Target, the Gnk2-homologous domain of Arabidopsis thaliana cysteine-rich receptor-like protein kinase 21: APTCIQRSDFFKANGPYDINLRAMLSSLPSRVKDNEGFYKTPFKPGPNIAHGLGMCSRGTTTQDCSDCITSVSHTLLHTCPNQAEAIDWSSGDSLCLVRYSNHLI

Starting minibinder, 72 residues long: SAIRRTMRRLARLRRRLEAEVDAFVAATESASTADFVRRVQRLLAKMHKLIVRLKRLQAIARANGLDPNGNN

Folding the sequences together gives this model.
């Protein structure tokens, strides 16, 4: 189930953070599957940088990992609208976790 | 039943994962990210093994005309 980090800032829809967050999350499925089931975005300075990480459980195929990260990312954005920080994990047959933040993680 | 026991074990691990996430969210320092990742990866691995076991038990139940949720 998603955890919307309630103390986090809200970001403006279609603002620079929203754009950067969606771009980062769109890249995450391939990054996680290509990095043995774990990927954390590298440090980048700036006020609108979206930091993220994703992980898949051991034993998850690369395709299932990619699909899981994609699904969790979409659920996160719909369930925690405009939250600058959130975390979610799958409840289905494939297990994965996605976290994003406007703060360095 | 084995199905019901496996489902209860999964429920316990799910609650532990939620507690780990809540604790991590409450922390103000990112210095513990590596420990968080390691603990969550262990929990996800345990849950995966139980999901595989549960799916096998449910397939056996269906093959024998039993309730795949362990209610018979």
């Amino acid at each position: 189930a998603p955890t919307c980090i309630q103390r986090s800032d809200f970001f403006k829809a279609n603002g620079p953070y929203d754009i950067n967050l969606r771009a980062m999350l769109s890249s995450l499925p391939s990054r996680v599957k290509d990095n043995e089931g774990f990927y954390k975005t590298p440090f980048k300075p700036g006020p609108n940088i979206a930091h993220g990480l994703g992980m898949c459980s051991r034993g998850t195929t690369t395709q299932d990992c990619s699909d899981c990260i994609t699904s969790v990312s979409h659920t996160l954005l719909h369930t925690c609208p405009n939250q600058a920080e959130a975390i979610d994990w799958s409840s289905g047959d494939s297990l994965c976790l996605v976290r994003y933040s406007n703060h360095l993680i | 039943s084995a199905i019901r026991r496996t489902m209860r074990r999964l429920a316990r691990l799910r609650r532990r994962l939620e507690a780990e996430v809540d604790a991590f969210v409450a922390a103000t320092e990112s210095a513990s990210t590596a420990d968080f990742v390691r603990r969550v990866q262990r929990l996800l691995a345990k849950m995966h093994k139980l999901i595989v076991r549960l799916k096998r038990l449910q397939a056996i139940a269906r093959a024998n005309g039993l309730d795949p949720n362990g209610n018979n």

The site spans the target's strands and neighboring loops. The binder's first helix lies against target Ile87, Trp89 and Arg99, while its second covers target Phe38, Met55, Ser57 and Leu95 and forms a salt bridge with target Asp93. All structures here are computed, and every binding outcome is a prediction drawn from them, not a measurement. Each mutation is made in the working design, the best binder so far, beginning with the sequence above.

## Design 1

Does predicted binding get worse or better on changing arginine 14 to phenylalanine?

Prediction: Most likely neither. In the first helix, binder Arg14 rests against target Trp89 and Ser91, and phenylalanine keeps only the latter contact. The pose shifts, and new hydrogen bonds from binder Glu18 and Asp22 may offset packing lost elsewhere. Arginine stays.

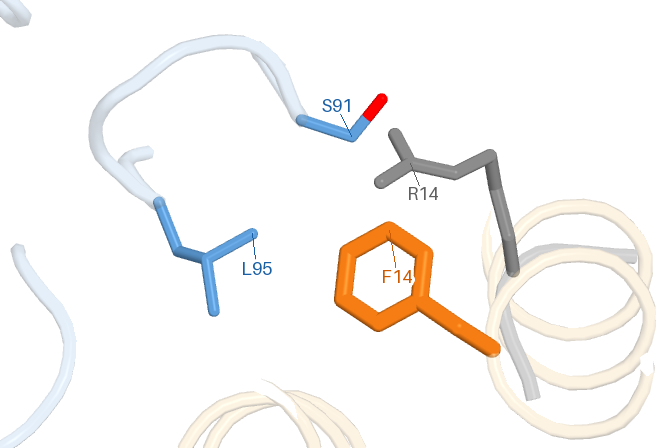
Arginine 14 (gray) to phenylalanine (orange), with target Ser91 and Leu95 (blue) and the old binder overlaid on the new pose. Throughout, dashed lines are the polar contacts of just the one model drawn; the description keeps to bonds found in a majority of the models.

## Design 2

Does phenylalanine 24 to tyrosine make the modeled binder less effective?

Prediction: No, more effective. This first-helix ring moves from target Arg99 to Lys40 and Leu53 as the pose shifts. Binder Leu17 also reaches target Leu97, and binder Glu18 gains a hydrogen bond to target Thr3. The added hydroxyl has no hydrogen bond to the target, so the benefit may come from the new seating. Tyr24 joins the working design.

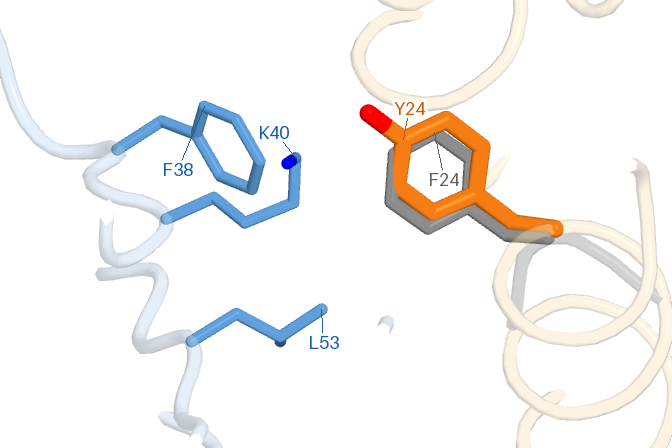
Phenylalanine 24 to tyrosine, overlaid on the new pose, with target Phe38, Lys40 and Leu53.

## Design 3

Does glutamate 18 to methionine weaken predicted binding?

Prediction: Yes, it does. From the first helix, binder Glu18 hydrogen-bonds to target Thr3 and touches target Trp89. Methionine trades these for contact with target Ile87, and binder Gln41 loses its hydrogen bond to the backbone of target Arg58. Despite gains elsewhere, a nonpolar chain seems a poor substitute for a hydrogen-bonding one here. The mutation is dropped.

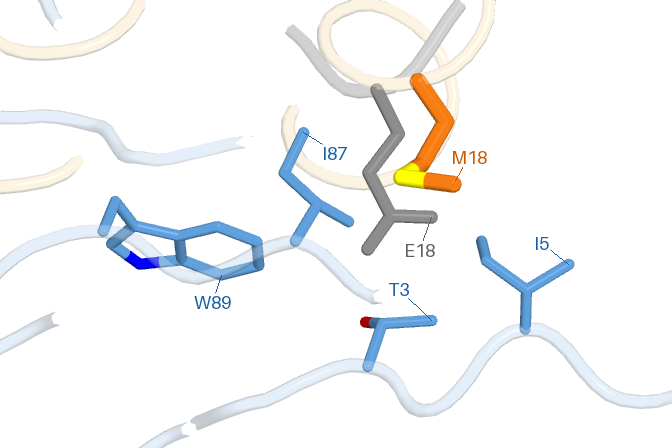
Glutamate 18 to methionine, with target Thr3, Ile5, Ile87 and Trp89.

## Design 4

With leucine 44 to phenylalanine, is the binder expected to be stronger or weaker than the working design?

Prediction: Stronger. In the second helix, binder Leu44 touches target Ser57 and Leu95. Phenylalanine keeps these and extends to target Met55, Cys56, Cys96 and Leu97. Its broad ring probably covers this largely hydrophobic stretch of strands more fully than leucine can. Phe44 is carried forward.

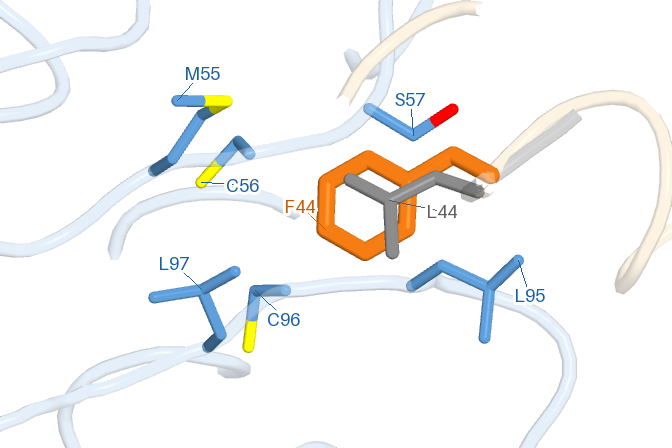
Leucine 44 to phenylalanine, with target Met55, Cys56, Ser57, Leu95, Cys96 and Leu97.

## Design 5

Is threonine 28 to glycine predicted to strengthen or weaken binding?

Prediction: Neither; it stays about the same. Binder Thr28, in the loop between the helices, leans on target Ile105, whereas glycine has no lasting contact. A salt bridge between binder Asp22 and target Arg99 also disappears, suggesting that neither interaction contributes much. Threonine stays.

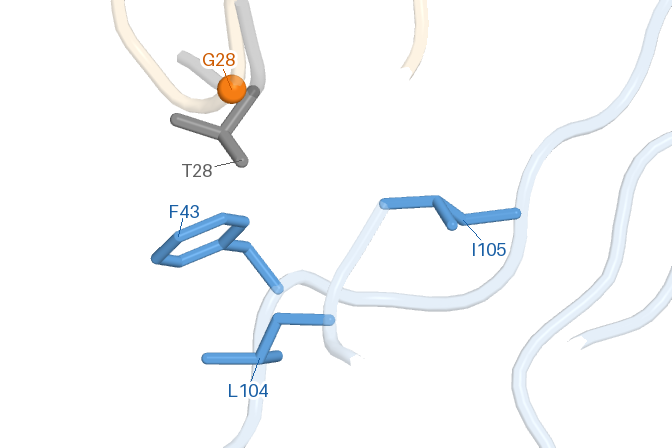
Threonine 28 to glycine, with target Phe43, Leu104 and Ile105.

## Design 6

Which way does computed affinity move with lysine 55 to histidine?

Prediction: Nowhere much. Binder Lys55, in the second helix, forms a salt bridge with target Asp93. The shorter, mostly neutral histidine only grazes that residue, so the charge pair appears dispensable. The working design is unchanged.

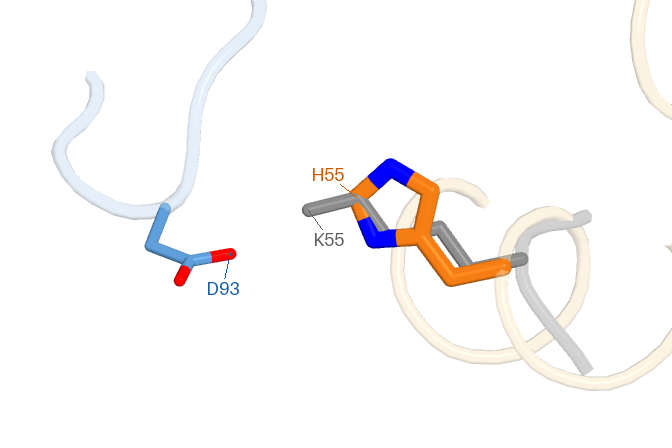
Lysine 55 to histidine, with target Asp93.

## Design 7

Is modeled binding worse or better after changing glutamate 18 to glutamine?

Prediction: Better, most likely. Binder Glu18 hydrogen-bonds to target Thr3 and lies against target Ile87 and Trp89; glutamine instead hydrogen-bonds to that tryptophan. The pose shifts, giving up some packing but adding hydrogen bonds from binder Arg14 to the backbone of target Gly92 and from binder Tyr24 to target Arg99. Methionine also removes the charge yet fares worse, so the amide's hydrogen bonding probably matters. Gln18 enters the working design.

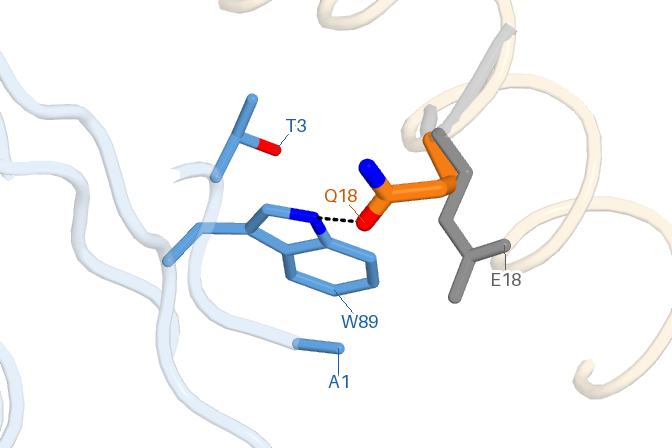
Glutamate 18 to glutamine, overlaid on the new pose, with target Ala1, Thr3 and Trp89.

## Design 8

Is valine 21 to isoleucine expected to make the binder less effective?

Prediction: No, about equally effective. Binder Val21, in the first helix, touches target Ile87. Isoleucine, one carbon larger, also reaches target Trp89 and Leu97, but the added contact brings no clear advantage. Valine stays.

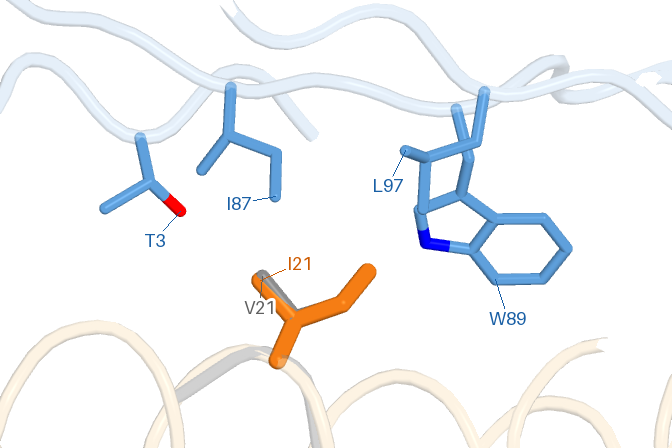
Valine 21 to isoleucine, with target Thr3, Ile87, Trp89 and Leu97.

## Design 9

Does tyrosine 24 to phenylalanine weaken modeled binding?

Prediction: No, binding looks unaffected. The ring still rests on target Arg99 but loses its hydrogen bond there and its contact with target Ile87. Tyrosine's earlier advantage apparently depends on the surrounding sequence and pose, both of which now differ. The working design keeps Tyr24.

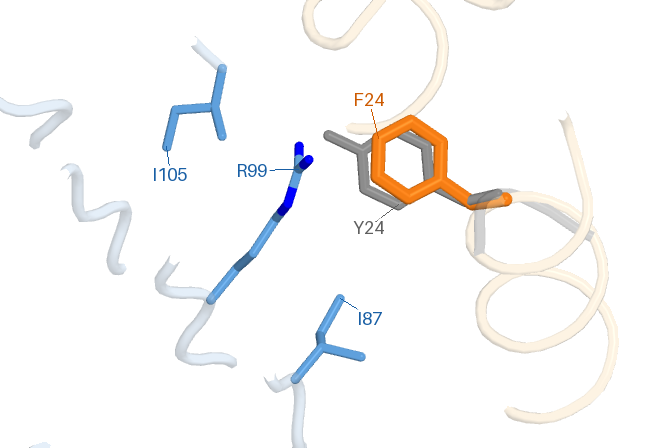
Tyrosine 24 to phenylalanine, with target Ile87, Arg99 and Ile105.

## Design 10

Does leucine 17 to methionine give a stronger or weaker predicted binder?

Prediction: Neither, about on par with the working design. Both side chains reach from the first helix to target Trp89, suggesting that either hydrophobic chain suits its indole ring. Leucine is retained.

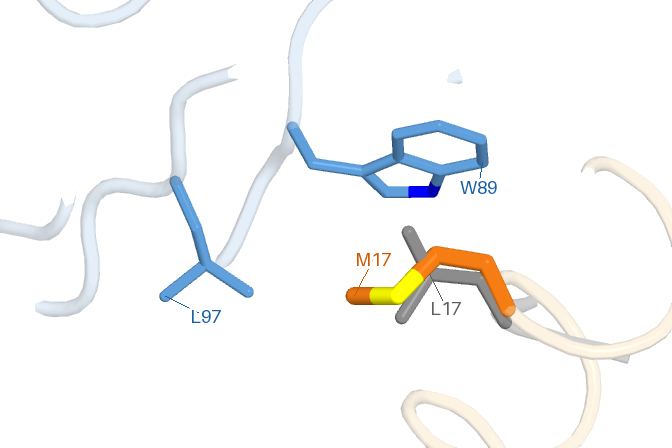
Leucine 17 to methionine, with target Trp89 and Leu97.

## Design 11

In the present working design, is arginine 14 to phenylalanine predicted to strengthen or weaken binding?

Prediction: It weakens it. Phenylalanine preserves contact with target Trp89 but cannot replace arginine's hydrogen bond to the backbone of target Gly92. The pose shifts, and binder Gln18 and Tyr24 lose their hydrogen bonds too. The starting design lacks this network, which may explain why the same mutation is harmless there. Arginine stays.

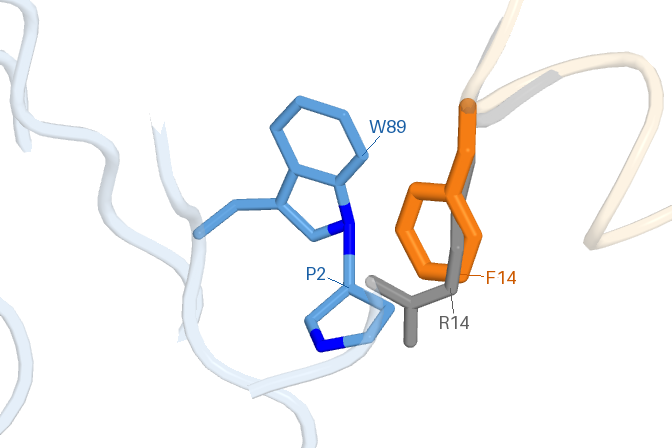
Arginine 14 to phenylalanine, overlaid on the new pose, with target Pro2 and Trp89.

## Design 12

In which direction does valine 21 to phenylalanine move predicted affinity?

Prediction: Downward. The ring adds target Asp88, Trp89 and Leu97 to valine's contact with Ile87. However, binder Arg14 loses its hydrogen bond, and binder Phe36 and Phe44 lose touch with target Leu97 and Cys56, respectively. Since isoleucine is tolerated, the bulkier ring probably crowds the interface. It is not kept.

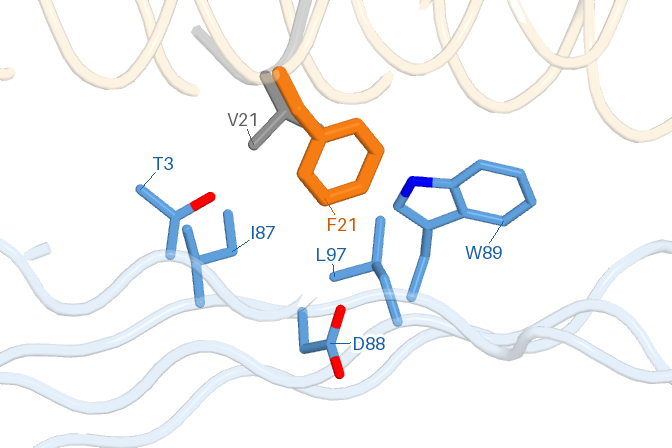
Valine 21 to phenylalanine, with target Thr3, Ile87, Asp88, Trp89 and Leu97.

## Design 13

Does computed binding get worse or better with lysine 55 to aspartate?

Prediction: Most likely neither. The salt bridge to target Asp93 gives way to neighboring negative charges. Together with the histidine result, this suggests that charge here matters little, perhaps because water screens it. Lysine remains.

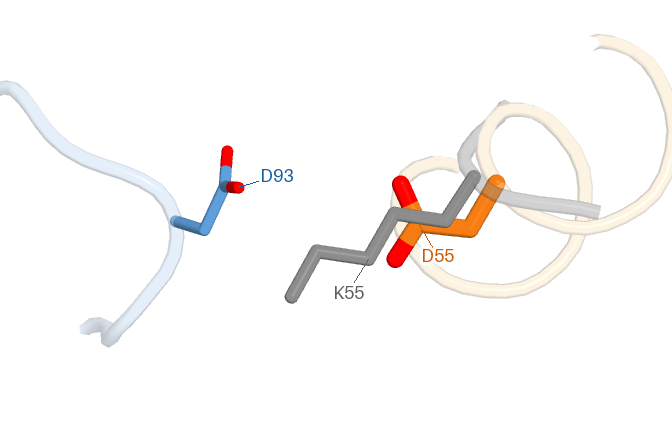
Lysine 55 to aspartate, with target Asp93.

## Design 14

Does aspartate 22 to glycine leave the modeled binder less effective?

Prediction: No, about as effective. Binder Asp22 only brushes target Thr3, and glycine has no persistent contact, so there seems little to lose. Glycine can destabilize helices, but no penalty is evident at this first-helix position. Aspartate stays.

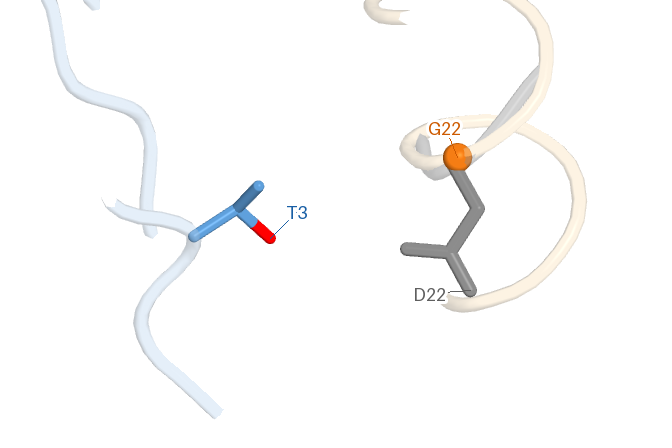
Aspartate 22 to glycine, with target Thr3.

## Design 15

Is arginine 15 to glutamine expected to weaken binding?

Prediction: No, it looks unchanged. Neither side chain engages the target consistently from this first-helix position. Adjacent helical residues point in different directions, which may be why binder Arg15 is replaceable while Arg14 is sensitive. The mutation is set aside.

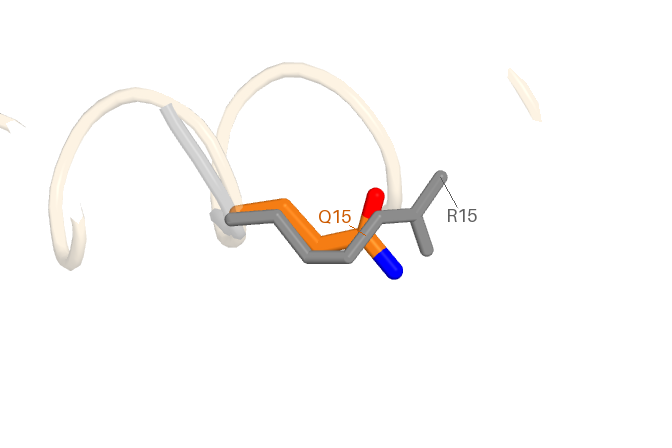
Arginine 15 to glutamine, with no target residue near enough to draw.

## Design 16

With glutamate 29 to aspartate, is the predicted binder stronger or weaker than the working design?

Prediction: Weaker. Neither residue holds a contact with the target from this binder loop position. Binder Val25 loses touch with target Thr3, but the contacts do not clearly explain the decline. Glutamate stays.

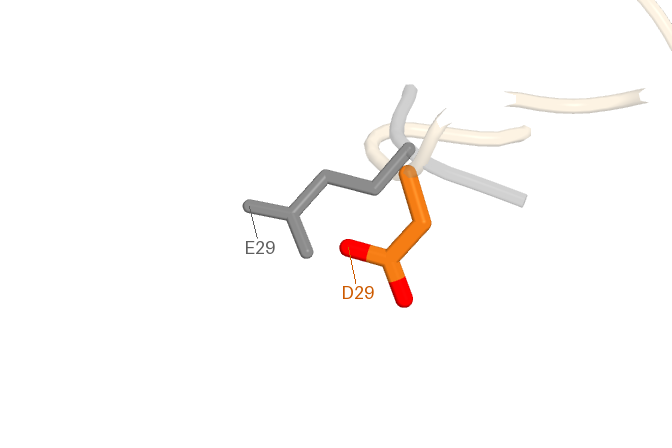
Glutamate 29 to aspartate, overlaid on the new pose, with no target residue near enough to draw.

## Design 17

Is histidine 48 to threonine predicted to strengthen or weaken binding?

Prediction: Neither; it holds roughly level. In the second helix, binder His48 sits against target Gly59, while threonine hydrogen-bonds to target Ser57. One modest interaction plausibly replaces another, and histidine is retained.

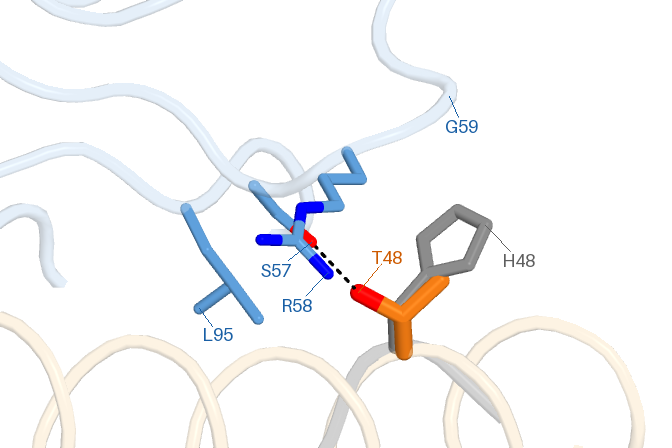
Histidine 48 to threonine, with target Ser57, Arg58, Gly59 and Leu95.

## Design 18

Where does computed affinity go with alanine 59 to lysine?

Prediction: It essentially stays put. Neither residue makes lasting contact with the target from this second-helix position, so the added length and charge probably meet only solvent. Alanine stays.

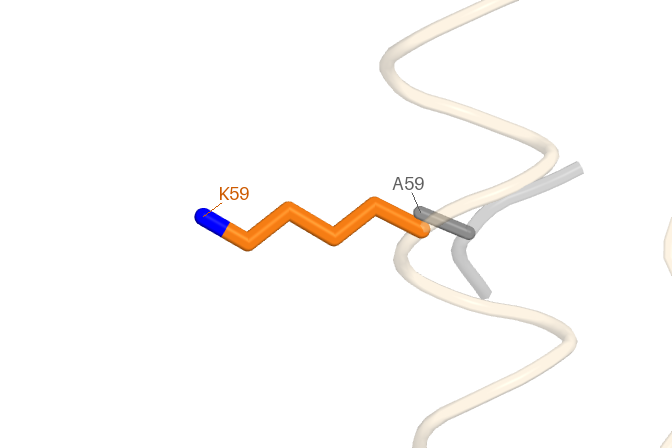
Alanine 59 to lysine, with no target residue near enough to draw.

## What the predictions favor

The best design overall: SAIRRTMRRLARLRRRLQAEVDAYVAATESASTADFVRRVQRLFAKMHKLIVRLKRLQAIARANGLDPNGNN

It combines phenylalanine 24 to tyrosine, leucine 44 to phenylalanine and glutamate 18 to glutamine. Its predicted binding is far better than the starting design's, and its interface is modeled with confidence.

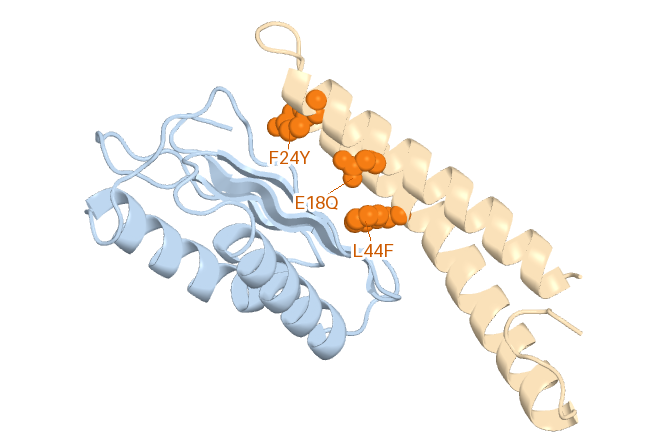
The final complex, with the target pale blue, the binder pale orange and side chains that differ from the start as orange spheres.

The predictions favor hydrophobic cover over the target's strands, especially an aromatic ring at binder position 44 against target Cys56, Ser57, Leu95 and Cys96. Binder Phe36, Val37, Val40, Met47 and Ile51 extend that surface, though no mutation tests them. Binder position 21 suits valine or isoleucine beside target Ile87, and position 17 accepts leucine or methionine against target Trp89.

Around this core, the models favor hydrogen bonds from binder Gln18 to target Trp89 and from binder Arg14 to the backbone of target Gly92. Binder position 24 holds an aromatic ring against target Arg99, with tyrosine and phenylalanine comparable in the final setting. Binder positions 15, 22, 28, 48, 55 and 59 tolerate the substitutions tried, even charge reversal beside target Asp93. In the binder, the predictions argue against methionine at 18, phenylalanine at 21, aspartate at 29, and phenylalanine at 14 once the hydrogen-bond network is in place.